Nanobody substitutions against the UPF0250 protein EA417_04415

The target is the UPF0250 protein EA417_04415 from Gammaproteobacteria, possibly a single domain of it: MSDSKMPRIEFPCRYPVKVMGENVDDFPALVLEVGQRHADGLDRDAMSVRASRNGRWVAVTLMIEARSESQLKALHADLQATGRVTLVL

The starting nanobody, numbered sequentially along its chain, is: QVQLQESGGGLVQPGGSLRLSCAASGRLYGVYAESWFRQAPGKEREFVATATRILGITFYADSVQGRFTVSRDNAKNTVYLQMNSLKPEDTAVYYCAIAIDEDGDDVEVYWGQGTQVTVSS

Predicted complex (target, then binder):
């Protein structure tokens, strides 16, 4: 932890997981599928999709109810393991 | 436009330490994460670490957990990667990346040019 003044995270909390990848047809569906393995009740209503100005990148935001830091870390690892993800928050 | 410049790479002996810097300049509204990646010769680029702007959560690849620390100096628009207990398998070109998502239409990912880290006797 590089910022000693950051507030403690209190779980459960609503957490916007943001996932960036190249703009190919199935990327948002892939992100949703991975998210569903880690969060209950996650469907298309909890997902938003935005593209970069030139269409090169897609940002998918999954609004999840985060229940622990370990859940977020596991989700992050699974997203990275797809090989399709440039950045995860 | 956003420019990223990595620095701090070099040659170091096993067990040594280096601190990498990634200085960001240009239009920096909407930055929500800074990440480090690395690429060794003949291998695919791999994730190393991310510092999130939301909730202060940091993520690390298993291979660097406990040895590397990511930090940020907001006044200088610079993110750092402190690399301790370096091993020959850490040898790679290290890249920083930032993601920008301004509310509205703009979503972009920017990459630095990379800085070489070599861990050898």
């Amino acid at each position: 932890m590089s910022d000693s003044k950051m507030p403690r995270i209190e779980f459960p909390c609503r957490y916007p997981v943001k996932v960036m990848g190249e703009n190919v047809d199935d990327f948002p569906a892939l992100v949703l599928e991975v998210g569903q393995r880690h969060a209950d009740g996650l469907d298309r209503d909890a997902m938003s999709v935005r593209a970069s100005r030139n269409g090169r990148w897609v940002a998918v935001t999954l609004m999840i109810e985060a229940r622990s830091e370990s859940q977020l870390k596991a989700l992050h690892a699974d997203l990275q393991a797809t090989g399709r993800v440039t950045l995860v928050l | 436009q956003v420019q990223l410049q990595e620095s701090g790479g070099g040659l170091v002996q096993p067990g040594g330490s280096l601190r990498l810097s990634c200085a960001a300049s240009g239009r920096l509204y909407g930055v929500y994460a800074e990440s480090w990646f690395r690429q060794a010769p003949g291998k695919e680029r791999e994730f190393v670490a991310t510092a999130t702007r939301i909730l202060g959560i940091t993520f690390y690849a298993d291979s660097v957990q406990g040895r590397f620390t990511v930090s940020r100096d907001n006044a200088k628009n610079t993110v750092y990667l402190q690399m301790n207990s370096l091993k020959p398998e850490d040898t790679a070109v290290y890249y920083c990346a930032i993601a920008i998502d301004e509310d509205g239409d703009d979503v972009e990912v920017y990459w630095g040019q990379g800085t070489q880290v070599t861990v050898s006797s």

Every structure and outcome here reflects a computer prediction of the interface rather than an experiment.

What happens when the nanobody takes F59T and E102D? F59, in CDR2, rests against the target's helical L72, K73 and H76, while E102, in CDR3, grazes target R50. The calculation has no real preference, so the starting design remains the parent sequence. The pose shifts: T59 meets target A77, D102 has no lasting partner, and binder I57 takes over L72 and K73, which may offset the loss of the aromatic ring.

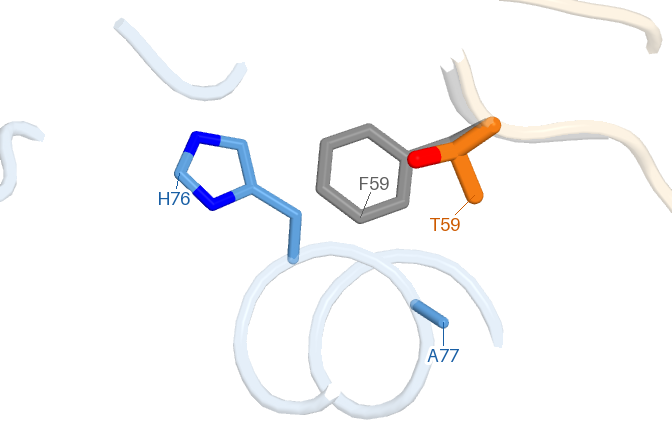
F59T near target H76 and A77, with the old binder laid onto the new pose, the old side chain in gray, the new in orange and target residues in blue. Only one of the repeated predictions is pictured each time, with dashes for its possible hydrogen bonds; the discussion ignores those that don't recur across predictions.

How does V107L fare, given that this CDR3 valine lies against the target's strand residues M20 and A59? It outperforms in silico and becomes the parent sequence. L107 contacts target R50 and A59, and the longer hydrophobic side chain probably reaches across the sheet more effectively.

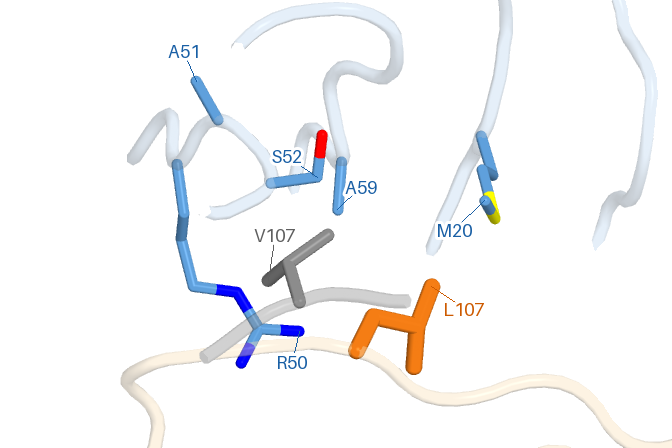
V107L with target M20, R50, A51, S52 and A59.

What follows from D101Y, G104S and D106Q in CDR3? D101 forms salt bridges with target K18 and R50, G104 brushes R50, and D106 pairs with target R53. This candidate is predicted to bind more weakly and is set aside. Y101 leans on R50, S104 still only brushes it, and Q106 stays against R53, but the salt bridges are gone. Removing negative charge opposite a basic patch is the likely cost.

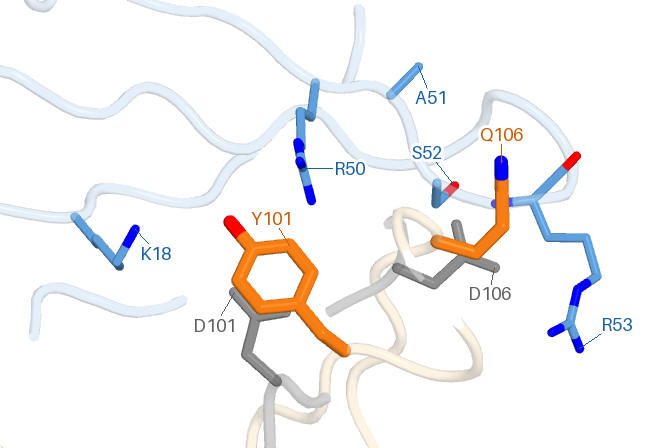
D106Q and D101Y with target K18, R50 and R53.

How does the model respond to A33G with I57L? A33, in CDR1, touches target L89, and in the current parent sequence I57, in CDR2, only skims target E69 and L72. The modelled interface improves, and both substitutions are carried forward. G33 hardly reaches L89, while L57 settles against target I9 and Y15. That hydrophobic contact could explain the gain, though neither substitution is tried alone.

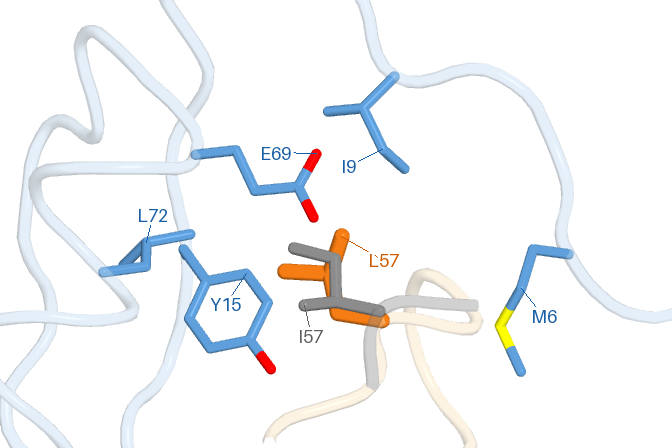
I57L with target I9, Y15, E69 and L72.

What is the effect of D101T with G104V, where D101 bridges to target K18 and R50 and G104 lies at the edge of R50? The pair is disfavored by the calculation and dropped. Neither new residue keeps a stable contact, and the backbone hydrogen bonds from binder E102 and D105 to R50 disappear. Although D106 gains a salt bridge to target R53, the loop seems to lose its hold around R50.

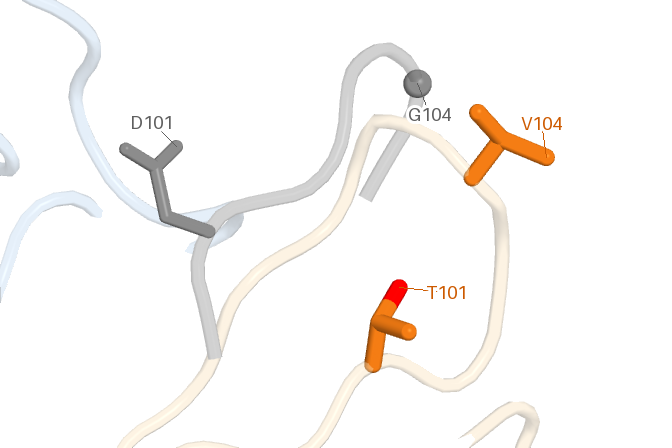
D101T and G104V, with the old binder laid onto the new pose and no target residue close enough to draw.

Does Y32E change anything, when this CDR1 tyrosine lies against target K18 and L89? Predicted binding is about the same, and the parent sequence keeps its tyrosine. E32 makes a salt bridge with K18 but gives up L89, so a charge pair apparently compensates for the lost hydrophobic contact.

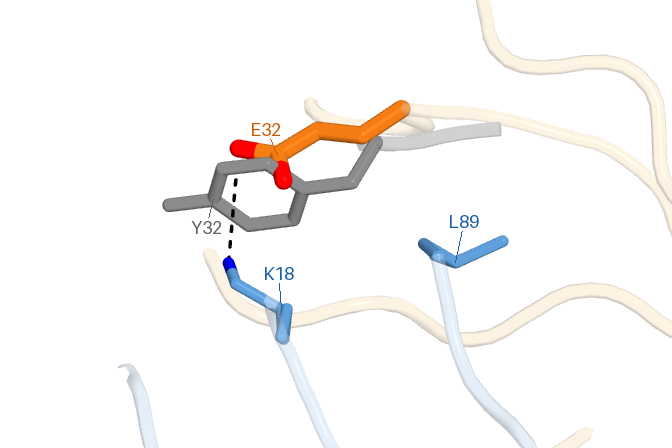
Y32E with target K18 and L89.

What do S35Y, D101S and D106T do together? S35, in CDR1, lightly touches target L87, V88 and L89; D101 bridges to target K18 and R50; and D106 lies along target S52 and R53, hydrogen bonding to the R53 backbone. The candidate underperforms badly in silico and is discarded. The model cannot place the nanobody reliably, so there are no new contacts to interpret. Crowding by tyrosine and the loss of both aspartates are plausible causes that cannot be separated.

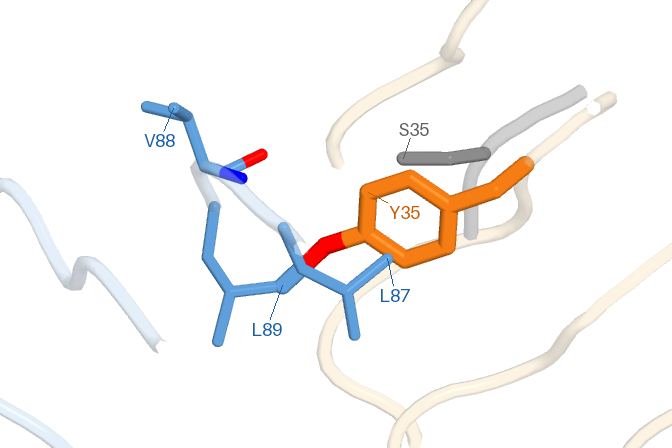
S35Y with target L87, V88 and L89.

How does T52D affect the complex, given that this CDR2 threonine sits against target L89? The modelled interface deteriorates, so threonine stays. D52 hydrogen bonds to target Y15 but no longer rests on L89. The bond probably fails to repay the cost of putting a charge beside a hydrophobic side chain.

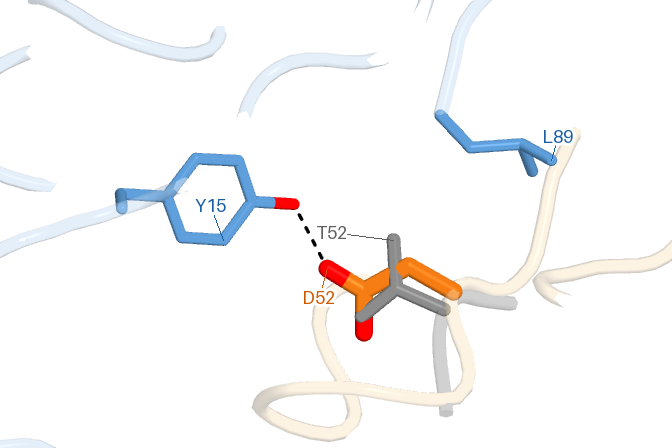
T52D with target Y15 and L89.

Where do L55H, L107I and E108M leave the design? L55, in CDR2, touches target I9 and Y15. In CDR3, L107 now spans target M20, A51, S52, W57, V58 and A59, while E108 grazes M20 and W57. The candidate is level with the parent sequence in silico and is not adopted. H55 keeps the same partners, I107 covers similar ground with target R50 in place of M20, and M108 makes no consistent contact. Largely preserved packing may explain the tie.

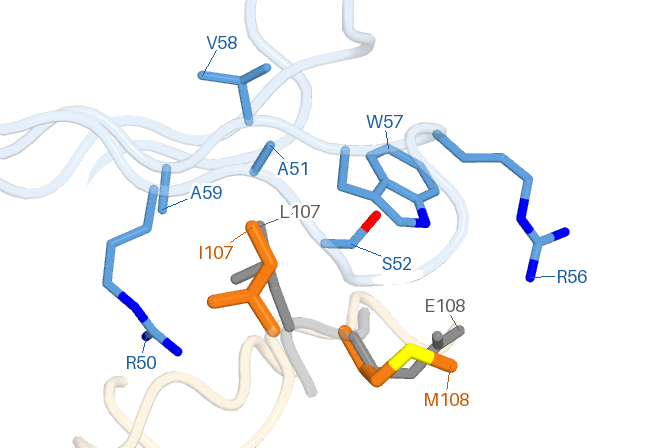
L107I and E108M with target R50, A51, S52, W57, V58 and A59.

What about T50I, at a CDR2 position that only skims target H76, V88 and L89? Binding is predicted to be weaker, and T50 is retained. I50 makes fuller contact with H76 and L89, so the contacts do not explain the result.

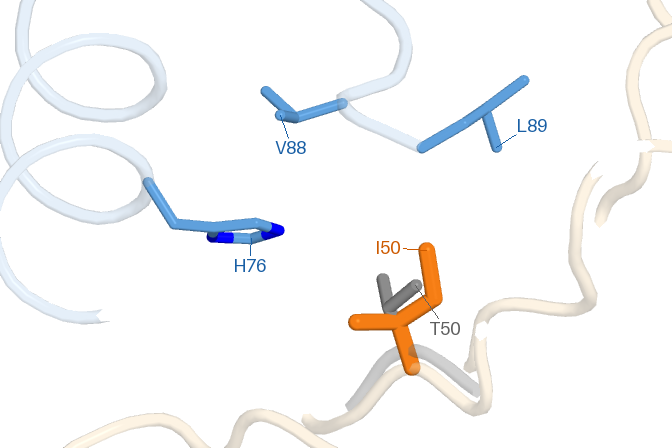
T50I with target H76, V88 and L89.

How do S35G, F59W and L107I perform as a set? S35 brushes target L87, V88 and L89, F59 lies on the target helix at L72, K73 and H76, and L107 covers the sheet around target M20 and A59. The calculation disfavors the set, leaving the parent sequence in place. G35 brushes only L87, W59 keeps the same helix partners, I107 again trades M20 for R50, and binder I54 loses target P16. Since L107I also appears in a neutral candidate, suspicion falls loosely on the other substitutions.

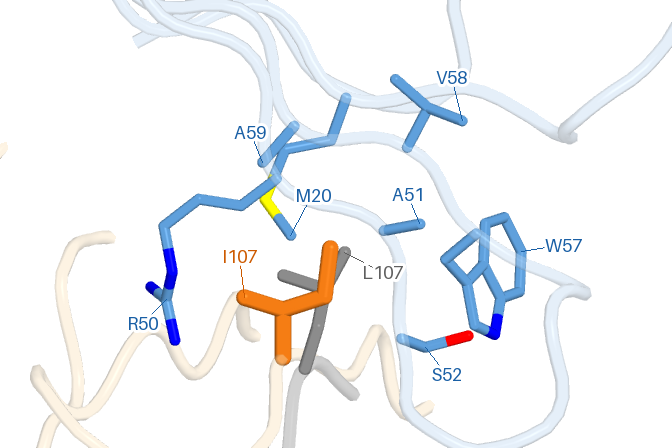
L107I with target M20, R50, W57 and A59.

What comes of rewriting CDR2 with L55G, G56N and T58L? L55 rests on target I9 and Y15, whereas G56 just reaches target M6 and T58 just reaches target K73. This candidate is predicted to bind more tightly and becomes the parent sequence. G55 gives up most of its contact, N56 lies against M6, and L58 remains peripheral. Binder T52 and the backbone of binder I54 now hydrogen bond to Y15, although E102 loses its backbone bond to target R50. Moving the glycine may let the loop fit Y15 more closely, but the credit belongs to the group.

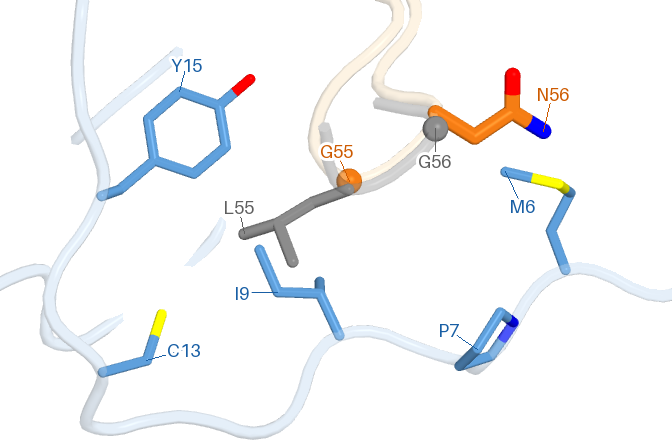
L55G and G56N with target M6, I9 and Y15.

What results from G30N, G104P and D105G? G30, in CDR1, and G104 have no regular target partner, while the backbone of D105 hydrogen bonds to target R50. The combination underperforms in silico and is not kept. N30 and P104 remain out of contact, and G105 only grazes R50 and target R53. Binder D101 also loses its salt bridge to target K18, suggesting that the altered CDR3 backbone misplaces an important side chain.

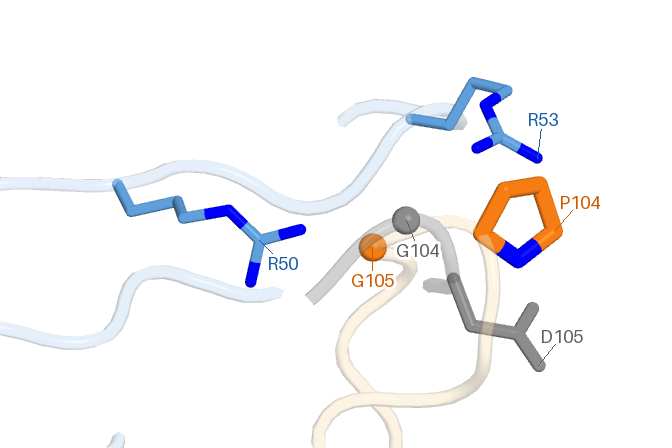
D105G and G104P with target R50 and R53.

What does D101E do at the position that bridges to target K18 and R50? The modelled interface deteriorates, and aspartate stays. E101 holds no stable contact despite having the same charge. Binder D105 and D106 lose their hydrogen bonds to target R50 and R53, and L107 leaves target M20. This isolated substitution suggests that side-chain length matters here as well as charge.

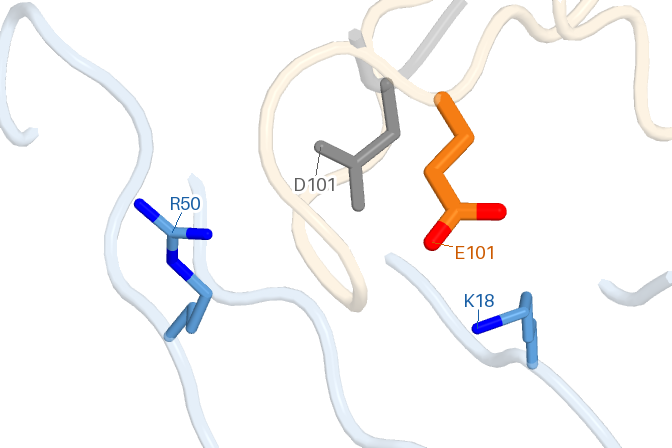
D101E with target K18 and R50.

How does the nanobody take G33A with G55T, where G33 hardly reaches target L89 and G55 hardly reaches target I9 and Y15? Predicted binding is much weaker, so both glycines remain. A33 touches L89 and T55 touches I9, but the hydrogen bonds from binder T52 and I54 to Y15 vanish. Those bonds first appeared alongside G55, so the loop shape may depend on that glycine, though A33 could contribute to the loss.

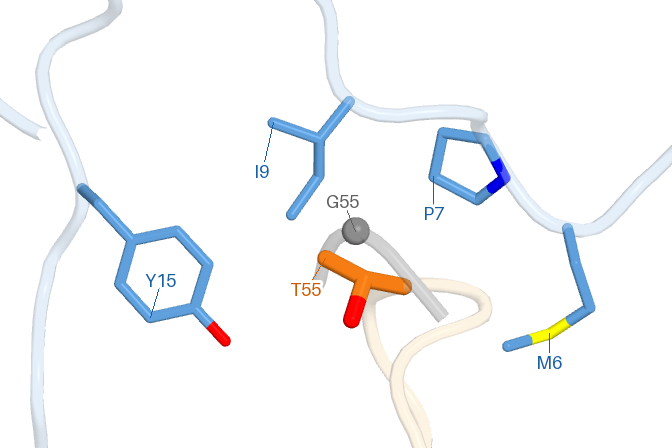
G55T with target M6, I9 and Y15.

Does I54V matter, given that this CDR2 residue lies against target Y15 and P16 and bonds to Y15 through its backbone? The calculation finds little difference, and the parent sequence keeps isoleucine. V54 preserves these interactions, and binder E102 regains its backbone bond to target R50. The extra carbon of isoleucine appears dispensable.

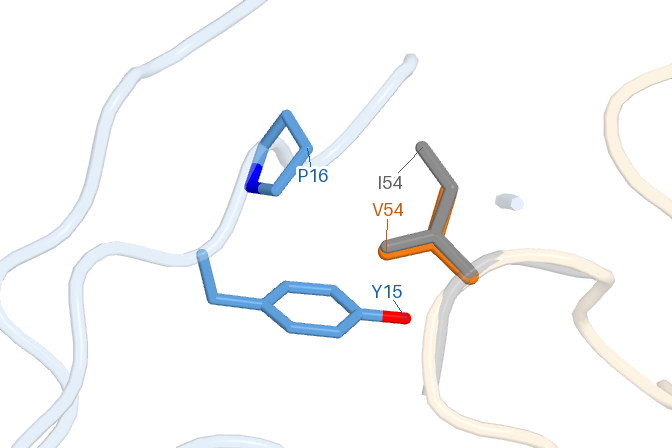
I54V with target Y15 and P16.

What is the outcome of S35A with D106F? S35 skims target L87 and L89, while D106 lies along target S52 and R53, holding R53 by a salt bridge and a hydrogen bond to its backbone. The pair is disfavored by the calculation and left behind. A35 skims only L87, and F106 rests on target A51, S52 and R53 without either polar bond. Binder E102 picks up a salt bridge to R53, but D105 loses its bond to target R50 and L107 loses A51 and S52. The ring may be unsettling its neighbors, although its effect is not isolated.

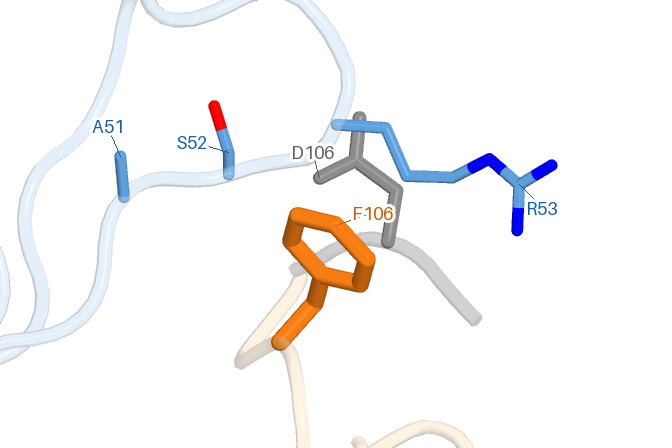
D106F with target A51, S52 and R53, with the old binder laid onto the new pose.

How do A99T and L107G fare in CDR3, where A99 touches target M20 and L107 spreads over target M20, R50, A51, S52, W57, V58 and A59? The modelled interface deteriorates sharply, and the parent sequence stands. T99 keeps M20 and adds target L89, but G107 only grazes M20 and S52, and binder D105 and D106 lose their hydrogen bonds to target R50 and R53. Removing the leucine probably deprives the loop of its hydrophobic anchor.

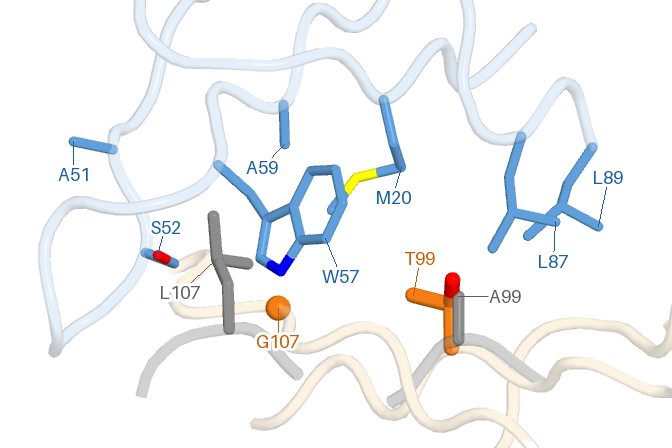
L107G and A99T with target M20, W57, A59 and L89.

The best design overall carries A33G, L55G, G56N, I57L, T58L and V107L. It far outperforms the starting nanobody in silico, with a predicted interface of moderate confidence: QVQLQESGGGLVQPGGSLRLSCAASGRLYGVYGESWFRQAPGKEREFVATATRIGNLLFYADSVQGRFTVSRDNAKNTVYLQMNSLKPEDTAVYYCAIAIDEDGDDLEVYWGQGTQVTVSS

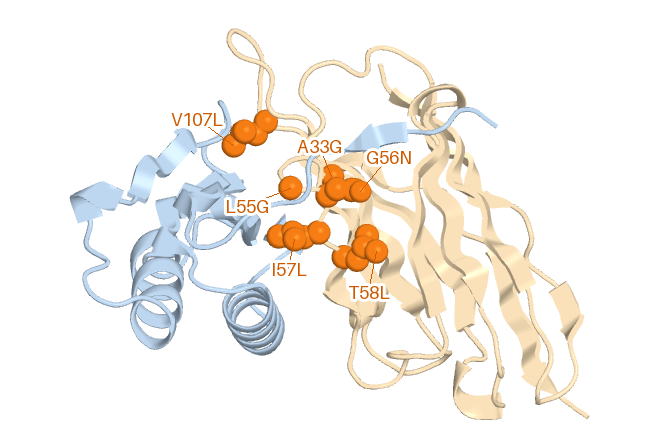
The whole final complex, with the target in pale blue, the binder in pale orange and side chains that differ from the start as orange spheres.

Against this target, the predictions favor a CDR3 that combines a hydrophobic anchor with well-placed negative charge. Leucine at binder position 107 covers the target sheet around M20, W57 and A59, and isoleucine appears tolerable. Binder position 101 calls specifically for aspartate, facing target K18 and R50, while D106 and the backbone of D105 hold target R53 and R50.

In CDR2, the predictions favor T52 beside target L89, isoleucine or valine at 54, and the G55, N56, L57 and L58 stretch, which together present hydrogen bonds and hydrophobic surface to the target region around Y15. Binder F59 and framework F47 cover the target helix, framework F37 meets target L87, and either tyrosine or glutamate at binder position 32 suits target K18.

The calculations argue against lengthening or neutralizing binder D101, or placing aspartate at 52 or isoleucine at 50. On the less certain evidence of combined substitutions, they also discourage stripping the side chain from 107, replacing S35, D105 or D106, and filling in the glycines at 33 and 55. An added contact is seldom favored when it costs the polar bonds to target Y15, K18, R50 or R53.